# Designing a minibinder against a molybdenum cofactor biosynthesis protein

The target is a molybdenum cofactor biosynthesis protein from Natrialbaceae.

Target sequence: MDVDDTDSDGGSEREPGTASDEGGEGTEGADRDATALDDGPDRPLGTAVVTIASSRSLDSDEAGEAIVTALEEAGHELATREHVSPDHDRVQSIVLRLIERDDVDVVITAGATSVEPDDVVIEAVEPLLDKELTAFQDLFTSMAYEEVGTRVLASRTLAGVSEGKPVFCLPGHADAARLGTESIILPEARNLVAVAAPVPEEGEEEEEDDEETDGTAETDDSSR

Starting binder: KLTPEEKREYKELIRQVQRARRAAIARGEATAEEAYRNLRRLPPGEDPAYTEPFNEFERRVRSR

In silico complex, binder last:
Amino acid sequence: MDVDDTDSDGGSEREPGTASDEGGEGTEGADRDATALDDGPDRPLGTAVVTIASSRSLDSDEAGEAIVTALEEAGHELATREHVSPDHDRVQSIVLRLIERDDVDVVITAGATSVEPDDVVIEAVEPLLDKELTAFQDLFTSMAYEEVGTRVLASRTLAGVSEGKPVFCLPGHADAARLGTESIILPEARNLVAVAAPVPEEGEEEEEDDEETDGTAETDDSSR
Amino acid sequence: KLTPEEKREYKELIRQVQRARRAAIARGEATAEEAYRNLRRLPPGEDPAYTEPFNEFERRVRSR
């Protein structure tokens, strides 16, 4: 896997994305539309990691370790690390509690997403997501297929945003948790956090008074 | 799947239970570990104040 090095040119050169692809900047803020990987907060992201396993037989928690290692390599912080049994209500409760923490920007779970009878994480978390990032499963499957072939059939994942914060549910194997984290979540994490964050009517909130405008909305008081 | 409004209501139901359990912990009536259990899967005989709102919500959603 390799993404680690692909951003060699990401340095914002309008990279080749091809011309027609210029990210649709029909308007200003094209930069924001093309959204660079580091367009989000400059600070390390606080990440909550939750391992869900039916018993301590998964005890060494290699999936959780793989996620934490990847977070540290990307310069992010572990806000908390939890281990819970695959109980539908416990998973819902802990995910919602983590989303409320001010020091948590992203929640990542690992485990209990396949098709075993006690695999409840996707069903427990999906009702909490305000928006689902359905492309995540497609990307995960495409990348994991290169490693394990059709065995990826039982590898379910879920990704979305709840109350302004990204949430990802990964399989419980270390290789799968590493793949989802290193190759998909982390390259996009800062941007996702930035675009998912609740935005007050920024343009209105402070500016309308003077129009200094805010009304970002448009008006001619422009001088903006 | 729940509608966006039902998801907001569902999350609020979960939070109401969490608040009630935290209050019980503060009064010495429950442990912190219990705060995350049994949102709607209480054994028979447990306090229905924690399960009834979910049962009502689920009936309402199922009937639409």

All structures and binding changes here are computed, not measured, and reflect how a prediction model rates each variant's interface.

## The second helix and its loop

The first variant makes the replacements Y36R and R40K. In the starting binder, which serves as the initial template, Tyr36 hydrogen-bonds to target Arg97 and rests against it, while Arg40, in the following loop, holds target Asp89 through a salt bridge and a backbone hydrogen bond. Predicted affinity is essentially unchanged, and the template stays. Arg36 and Lys40 only graze target Arg90 and Asp89, respectively, suggesting that the original bonds contribute little.

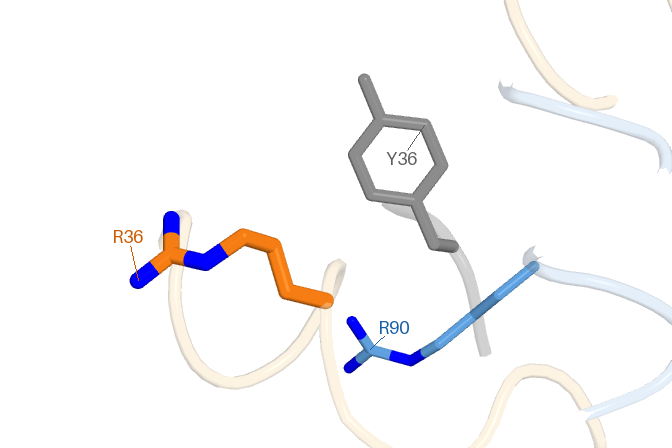
Y36R near target Arg90, with the old binder overlaid on the new pose, the old side chain gray, the new one orange and the target blue. In every panel, a dashed line is a polar contact in that particular model; some don't hold up in repeat predictions, and the text doesn't count them.

## The first helix and the contacts beside it

K11N and I14V alter the binder's first helix. Lys11 forms salt bridges with target Asp130 and Glu163, lies against Leu96 and Leu128, and hydrogen-bonds to the Leu128 backbone; Ile14 touches target Gln92 and Leu96. The modelled interaction gets much weaker, and the binder cannot be placed reliably. Asparagine probably lacks the reach and charge to stand in for lysine, although the smaller valine may share the blame.

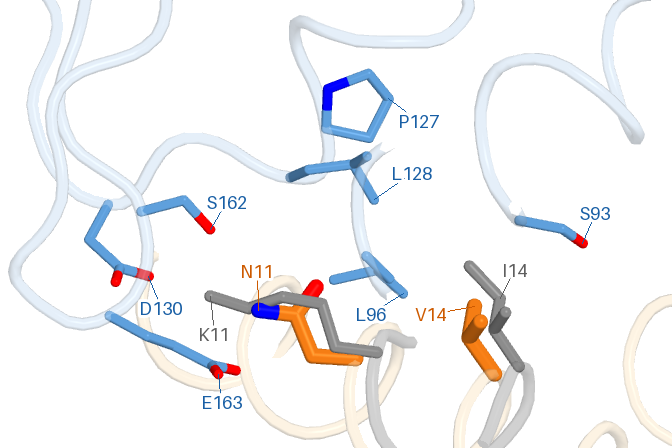
K11N and I14V overlaid on the earlier pose, near target Leu96, Leu128, Asp130 and Glu163.

The next variant combines Q18D and L39R. Binder Gln18 hydrogen-bonds to the backbone of target Ser93, and Leu39 touches target Asp89 and bonds to it through its own backbone. Predicted affinity increases, and this variant becomes the template. Asp18 hydrogen-bonds to target Ser93 and pairs with Arg97, while binder Arg39 and Arg21 both form salt bridges with target Asp89. These complementary charges plausibly outweigh the lost contacts of binder Lys1 with target Glu126 and Glu132.

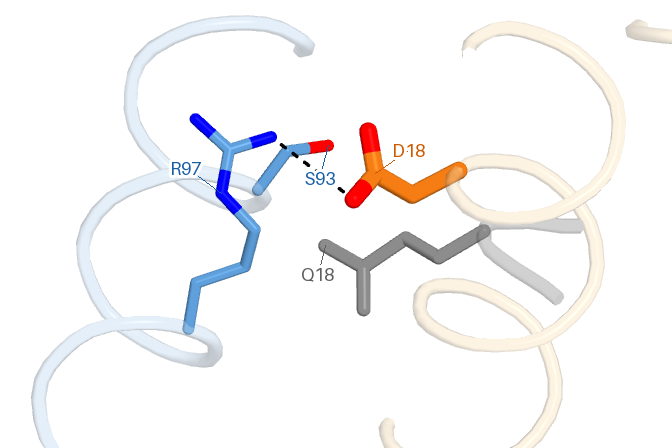
Q18D beside target Ser93 and Arg97.

R39E and R40N change the loop, where Arg39 pairs with target Asp89 and Arg40 now has no stable partner. Together they are predicted to be harmless, but are not kept. Glu39 merely brushes target Asp87 and Asp89, Asn40 stays free, and binder Asp18 loses its hydrogen bond to target Ser93. The Arg39 salt bridge thus appears dispensable, hinting that the previous gain owes more to the charge of Asp18.

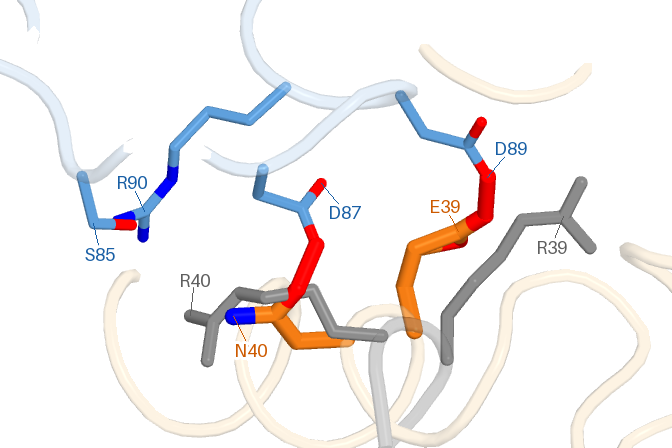
R39E and R40N near target Asp87, Asp89 and Arg90.

R15N and R22Y replace two arginines of the first helix. Arg15 lies against target Leu96 and pairs with Glu100 and Glu163; Arg22 touches the similarly charged target Arg97. The variant is far inferior by the score and has no dependable pose. Loss of the Arg15 salt bridges is a likely cause, though a bulky tyrosine at position 22 could also interfere.

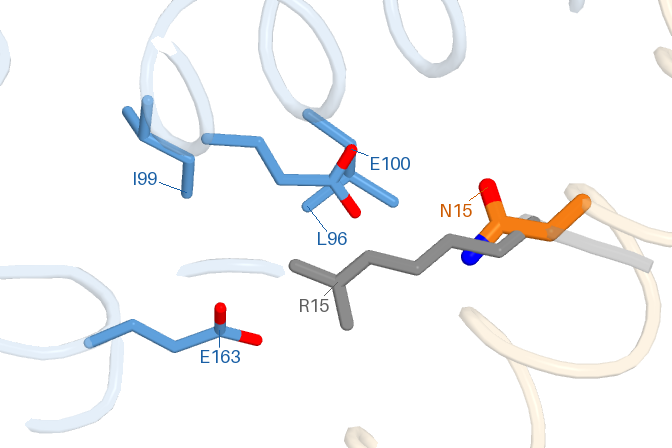
R15N overlaid on the earlier pose, near target Leu96, Glu100 and Glu163.

## The rim of the interface

A32E changes a second-helix alanine that has no lasting target contact. The modelled interaction is about as strong as before, so Ala32 stays. Glu32 forms a salt bridge with target Arg90, while binder Asp18 loses its hydrogen bond to target Ser93. An ion pair at the rim may do little more than repay the cost of displacing water.

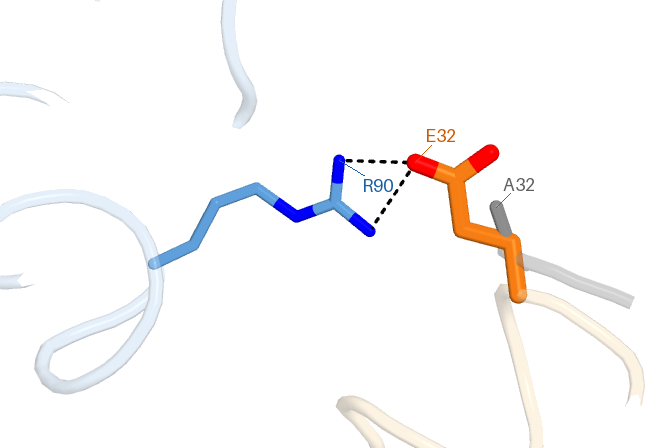
A32E beside target Arg90.

P4L replaces a proline near the start of the first helix, also without a steady partner. Predicted affinity holds level, and the template is retained. Leu4 reaches target Asp130, but a nonpolar side chain probably gains little against a carboxylate.

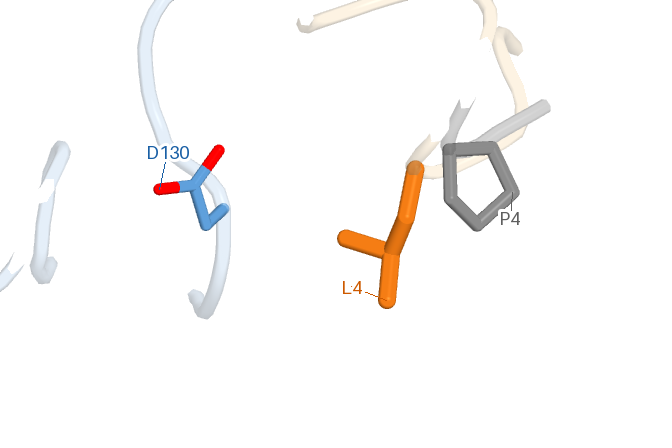
P4L beside target Asp130.

## The central face of the first helix

Y10T is paired with R22L. Binder Tyr10 hydrogen-bonds to target Gln92 and rests on both it and Pro127, while Arg22 lies beside target Arg97. Predicted affinity decreases sharply. Leu22 still touches Arg97, but Thr10 makes no stable contact, and binder Lys11 loses a hydrogen bond to target Ser162. Threonine seems too short to fill the space of the aromatic ring.

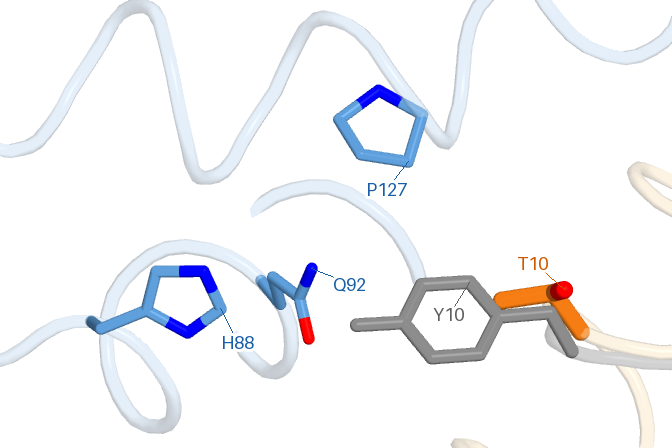
Y10T near target His88, Gln92 and Pro127.

K11W and D18Q come next. Lys11 reaches past target Leu96 and Leu128 to Asp130, Ser162 and Glu163, and Asp18 engages target Ser93 and Arg97. The pair is predicted to be very harmful, leaving the binding pose uncertain. Because the starting binder docks with Gln18, suspicion falls mainly on tryptophan, which brings bulk and no positive charge to an acidic site.

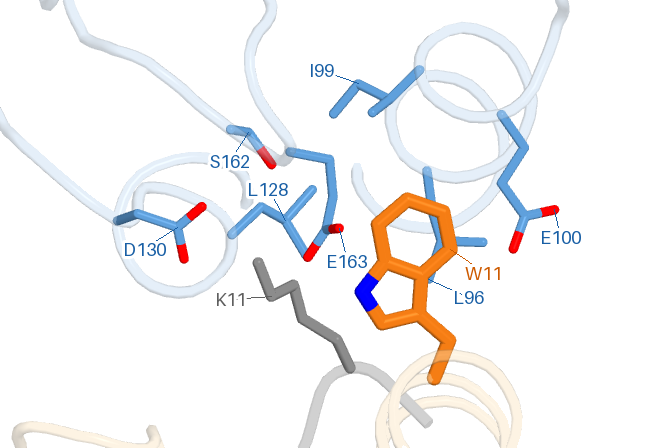
K11W among target Leu96, Leu128, Asp130, Ser162 and Glu163.

I14Q and R15H alter neighbours that share target Leu96. Ile14 also touches target Gln92, and Arg15 pairs with target Glu100 and Glu163. The modelled interaction becomes far weaker, with no trustworthy pose to inspect. Glutamine makes a nonpolar contact polar, and histidine is shorter than arginine and mostly uncharged; either could explain the loss.

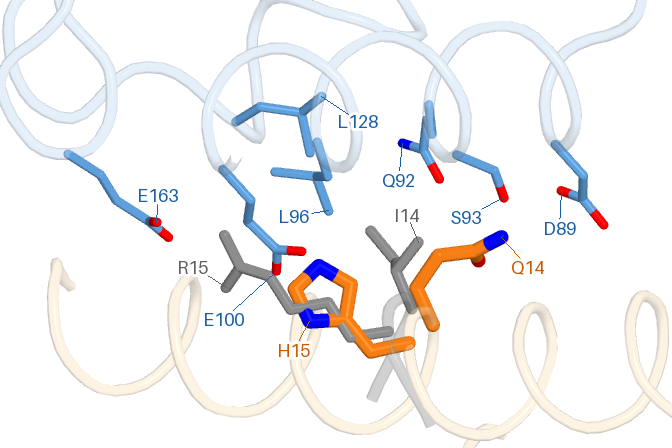
I14Q and R15H overlaid on the earlier pose, near target Gln92, Leu96, Glu100 and Glu163.

I14V and R22V shorten Ile14, which sits on target Gln92 and Leu96, and Arg22, which sits on target Arg97. By the score this variant matches the template, which stays. Val14 keeps both contacts, whereas Val22 hardly reaches Arg97. Valine evidently can serve at position 14, which points to K11N as the main liability in the earlier pairing with I14V.

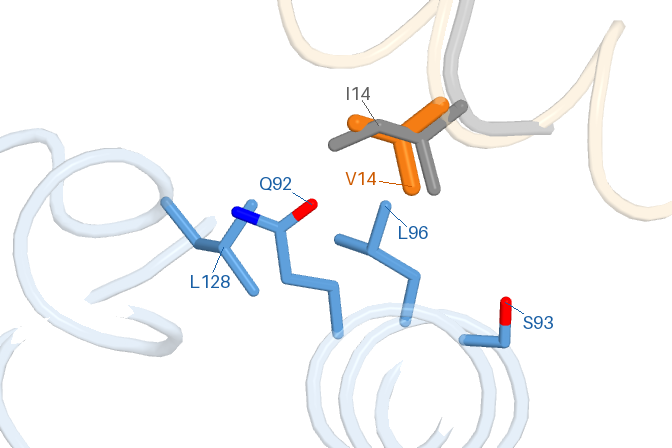
I14V near target Gln92 and Leu96.

## The scaffold and the outer contacts

F54L changes a third-helix phenylalanine with no steady target contact. Predicted affinity increases greatly, and the variant becomes the template. Leu54 has no stable target partner either, but binder Arg40 now lies against target His88 and hydrogen-bonds to it. A change in the binder's own packing may be responsible; the contacts alone do not explain so large a gain.

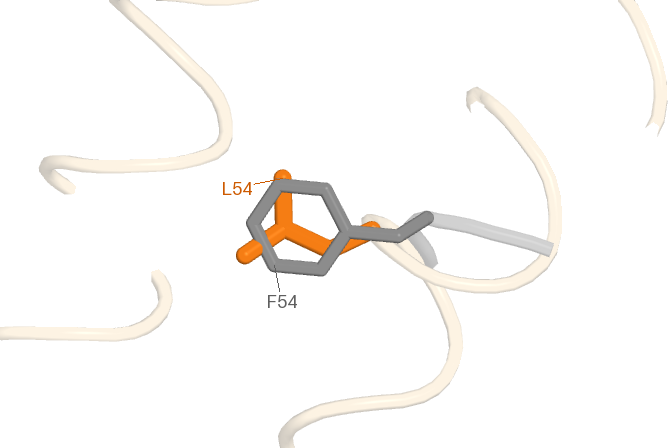
F54L, with no target residue close enough to be drawn.

P4L and D47R replace Pro4 and the loop residue Asp47, neither of which holds the target. The variant is superior by the score, and both replacements enter the template. Leu4 touches target Asp130 and binder Lys7 gains contact with target Pro127, while Arg47 finds no steady partner. Since P4L alone is neutral on an earlier template, the charge reversal may help against this acidic target, but it is not tested separately.

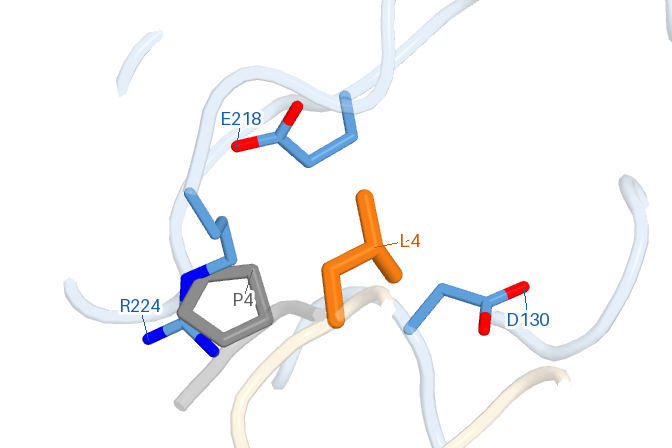
P4L with target Asp130, Glu218 and Arg224.

Y36D and L39's successor replacement, R39H, alter the second helix and its loop. Tyr36 now lies across target Asp87, Asp89 and Arg90, and Arg39 pairs with Asp89. The combination is predicted to be strongly harmful. Asp36 gains a salt bridge to target Arg90, but His39 scarcely reaches Asp89, and binder Arg21 loses its bridge to Asp89 and approaches the like charge of Arg90. As earlier variants tolerate Arg36 and Glu39, the likelier problem is a negative charge at position 36, close to the target's aspartates.

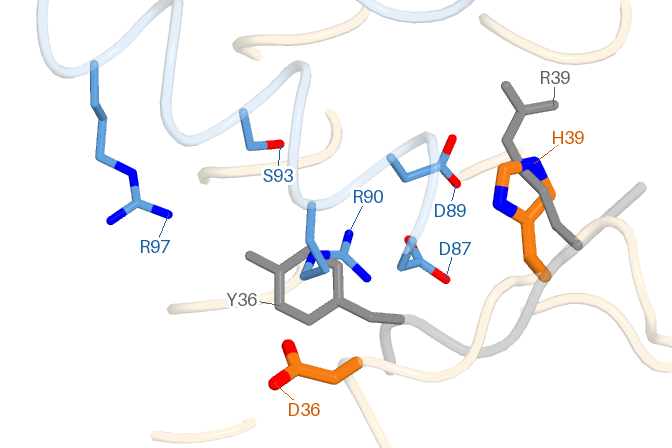
Y36D and R39H near target Asp87, Asp89 and Arg90.

L4A trims the leucine that touches target Asp130. Predicted affinity barely moves, and the template keeps Leu4. Ala4 gives up the contact, further evidence that it matters little.

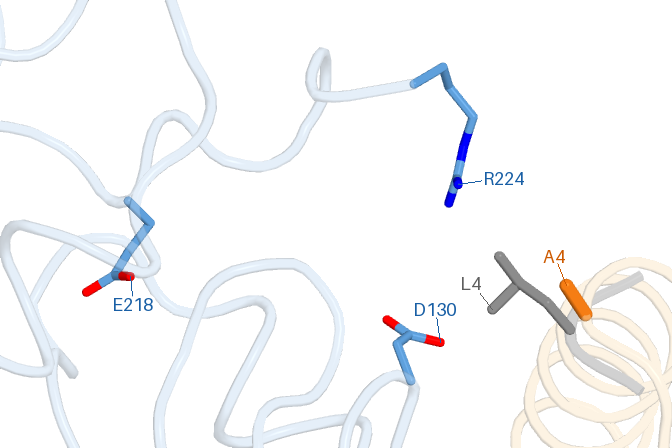
L4A with target Asp130, Glu218 and Arg224.

R40H replaces the loop arginine that hydrogen-bonds to target His88. The change is predicted to be harmless and is not adopted. His40 only skims His88, so this contact is unlikely to account for the benefit of F54L.

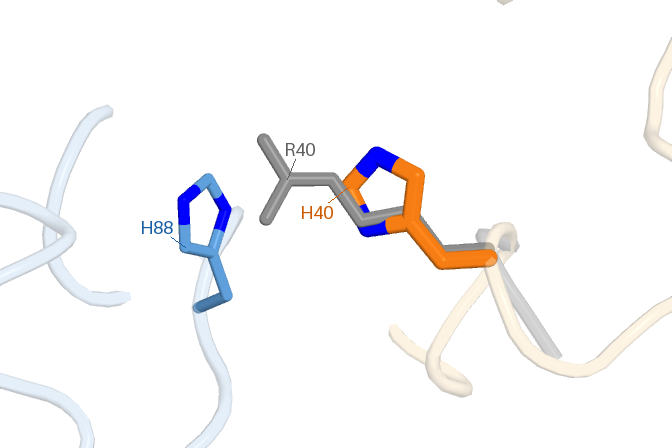
R40H beside target His88.

R22E reverses the charge of Arg22, which rests against target Arg97. The modelled interaction keeps about the same strength, leaving the template unchanged. Glu22 turns a like-charge contact into a salt bridge, while binder Lys1 loses one with target Glu126. Tolerance of both glutamate and valine here suggests that R15N and Y10T drive the losses in their pairings with position 22.

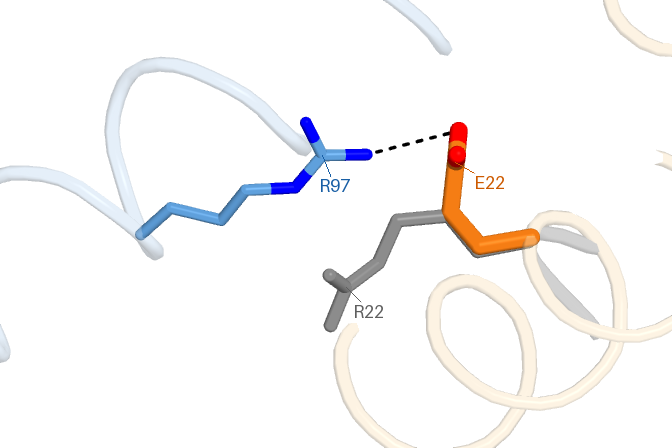
R22E beside target Arg97.

L4E and A32E replace Leu4, on target Asp130, and Ala32, which just grazes target Arg90. The variant is level with the template by the score and is not kept. Glu32 pairs with Arg90, Glu4 has no stable partner, and the pose shifts, costing binder Lys1 its bridge to target Glu126 and Lys7 its contact with target Pro127. These peripheral gains and losses may be small or may cancel.

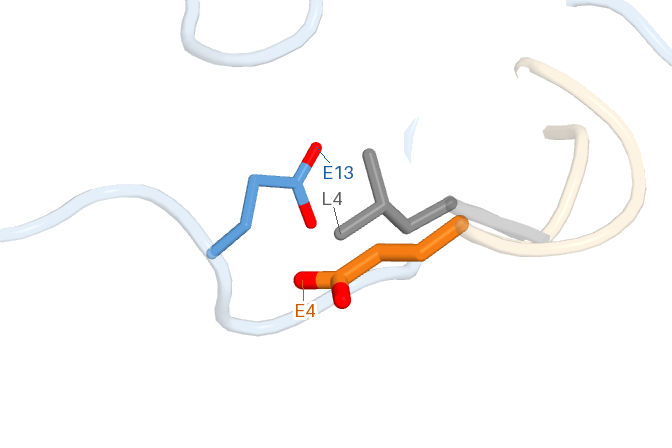
L4E near target Glu13, with the old binder overlaid on the new pose.

## The whole interface

The best design carries P4L, Q18D, L39R, D47R and F54L. Its interface is modelled with confidence, and its predicted affinity is far above that of the starting binder.

Final binder: KLTLEEKREYKELIRQVDRARRAAIARGEATAEEAYRNRRRLPPGERPAYTEPLNEFERRVRSR

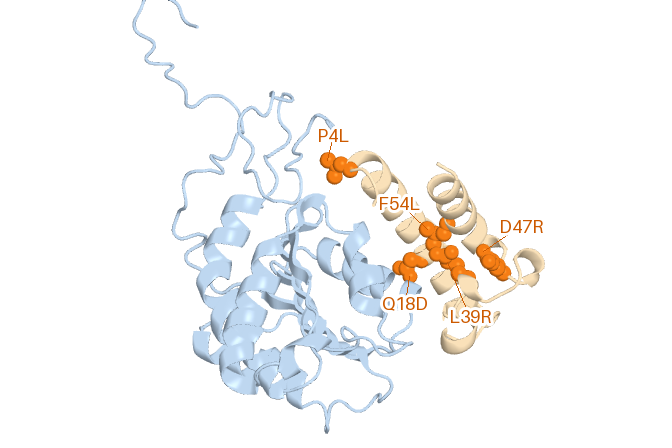
The final complex, with the target pale blue, the binder pale orange and the side chains that differ from the start as orange spheres.

The predictions favor an interface carried by the binder's first helix. It offers an aromatic Tyr10 to target Gln92 and Pro127, a nonpolar isoleucine or valine at position 14 to target Leu96, and an acidic Asp18 to target Ser93 and Arg97. The long, positive Lys11 and Arg15 reach the target's acidic patch of Glu100, Asp130 and Glu163. These preferences are inferred from paired replacements, whereas the benefit of Leu54, away from the interface, is seen in isolation. Arg47 may also help.

Binder positions 4, 22, 32, 39 and 40 accept several side chains, and extra salt bridges at the rim bring no clear predicted gain. The predictions argue against shortening Tyr10, removing the charge at position 11 or 15, and possibly against a polar residue at 14 or an acid at 36.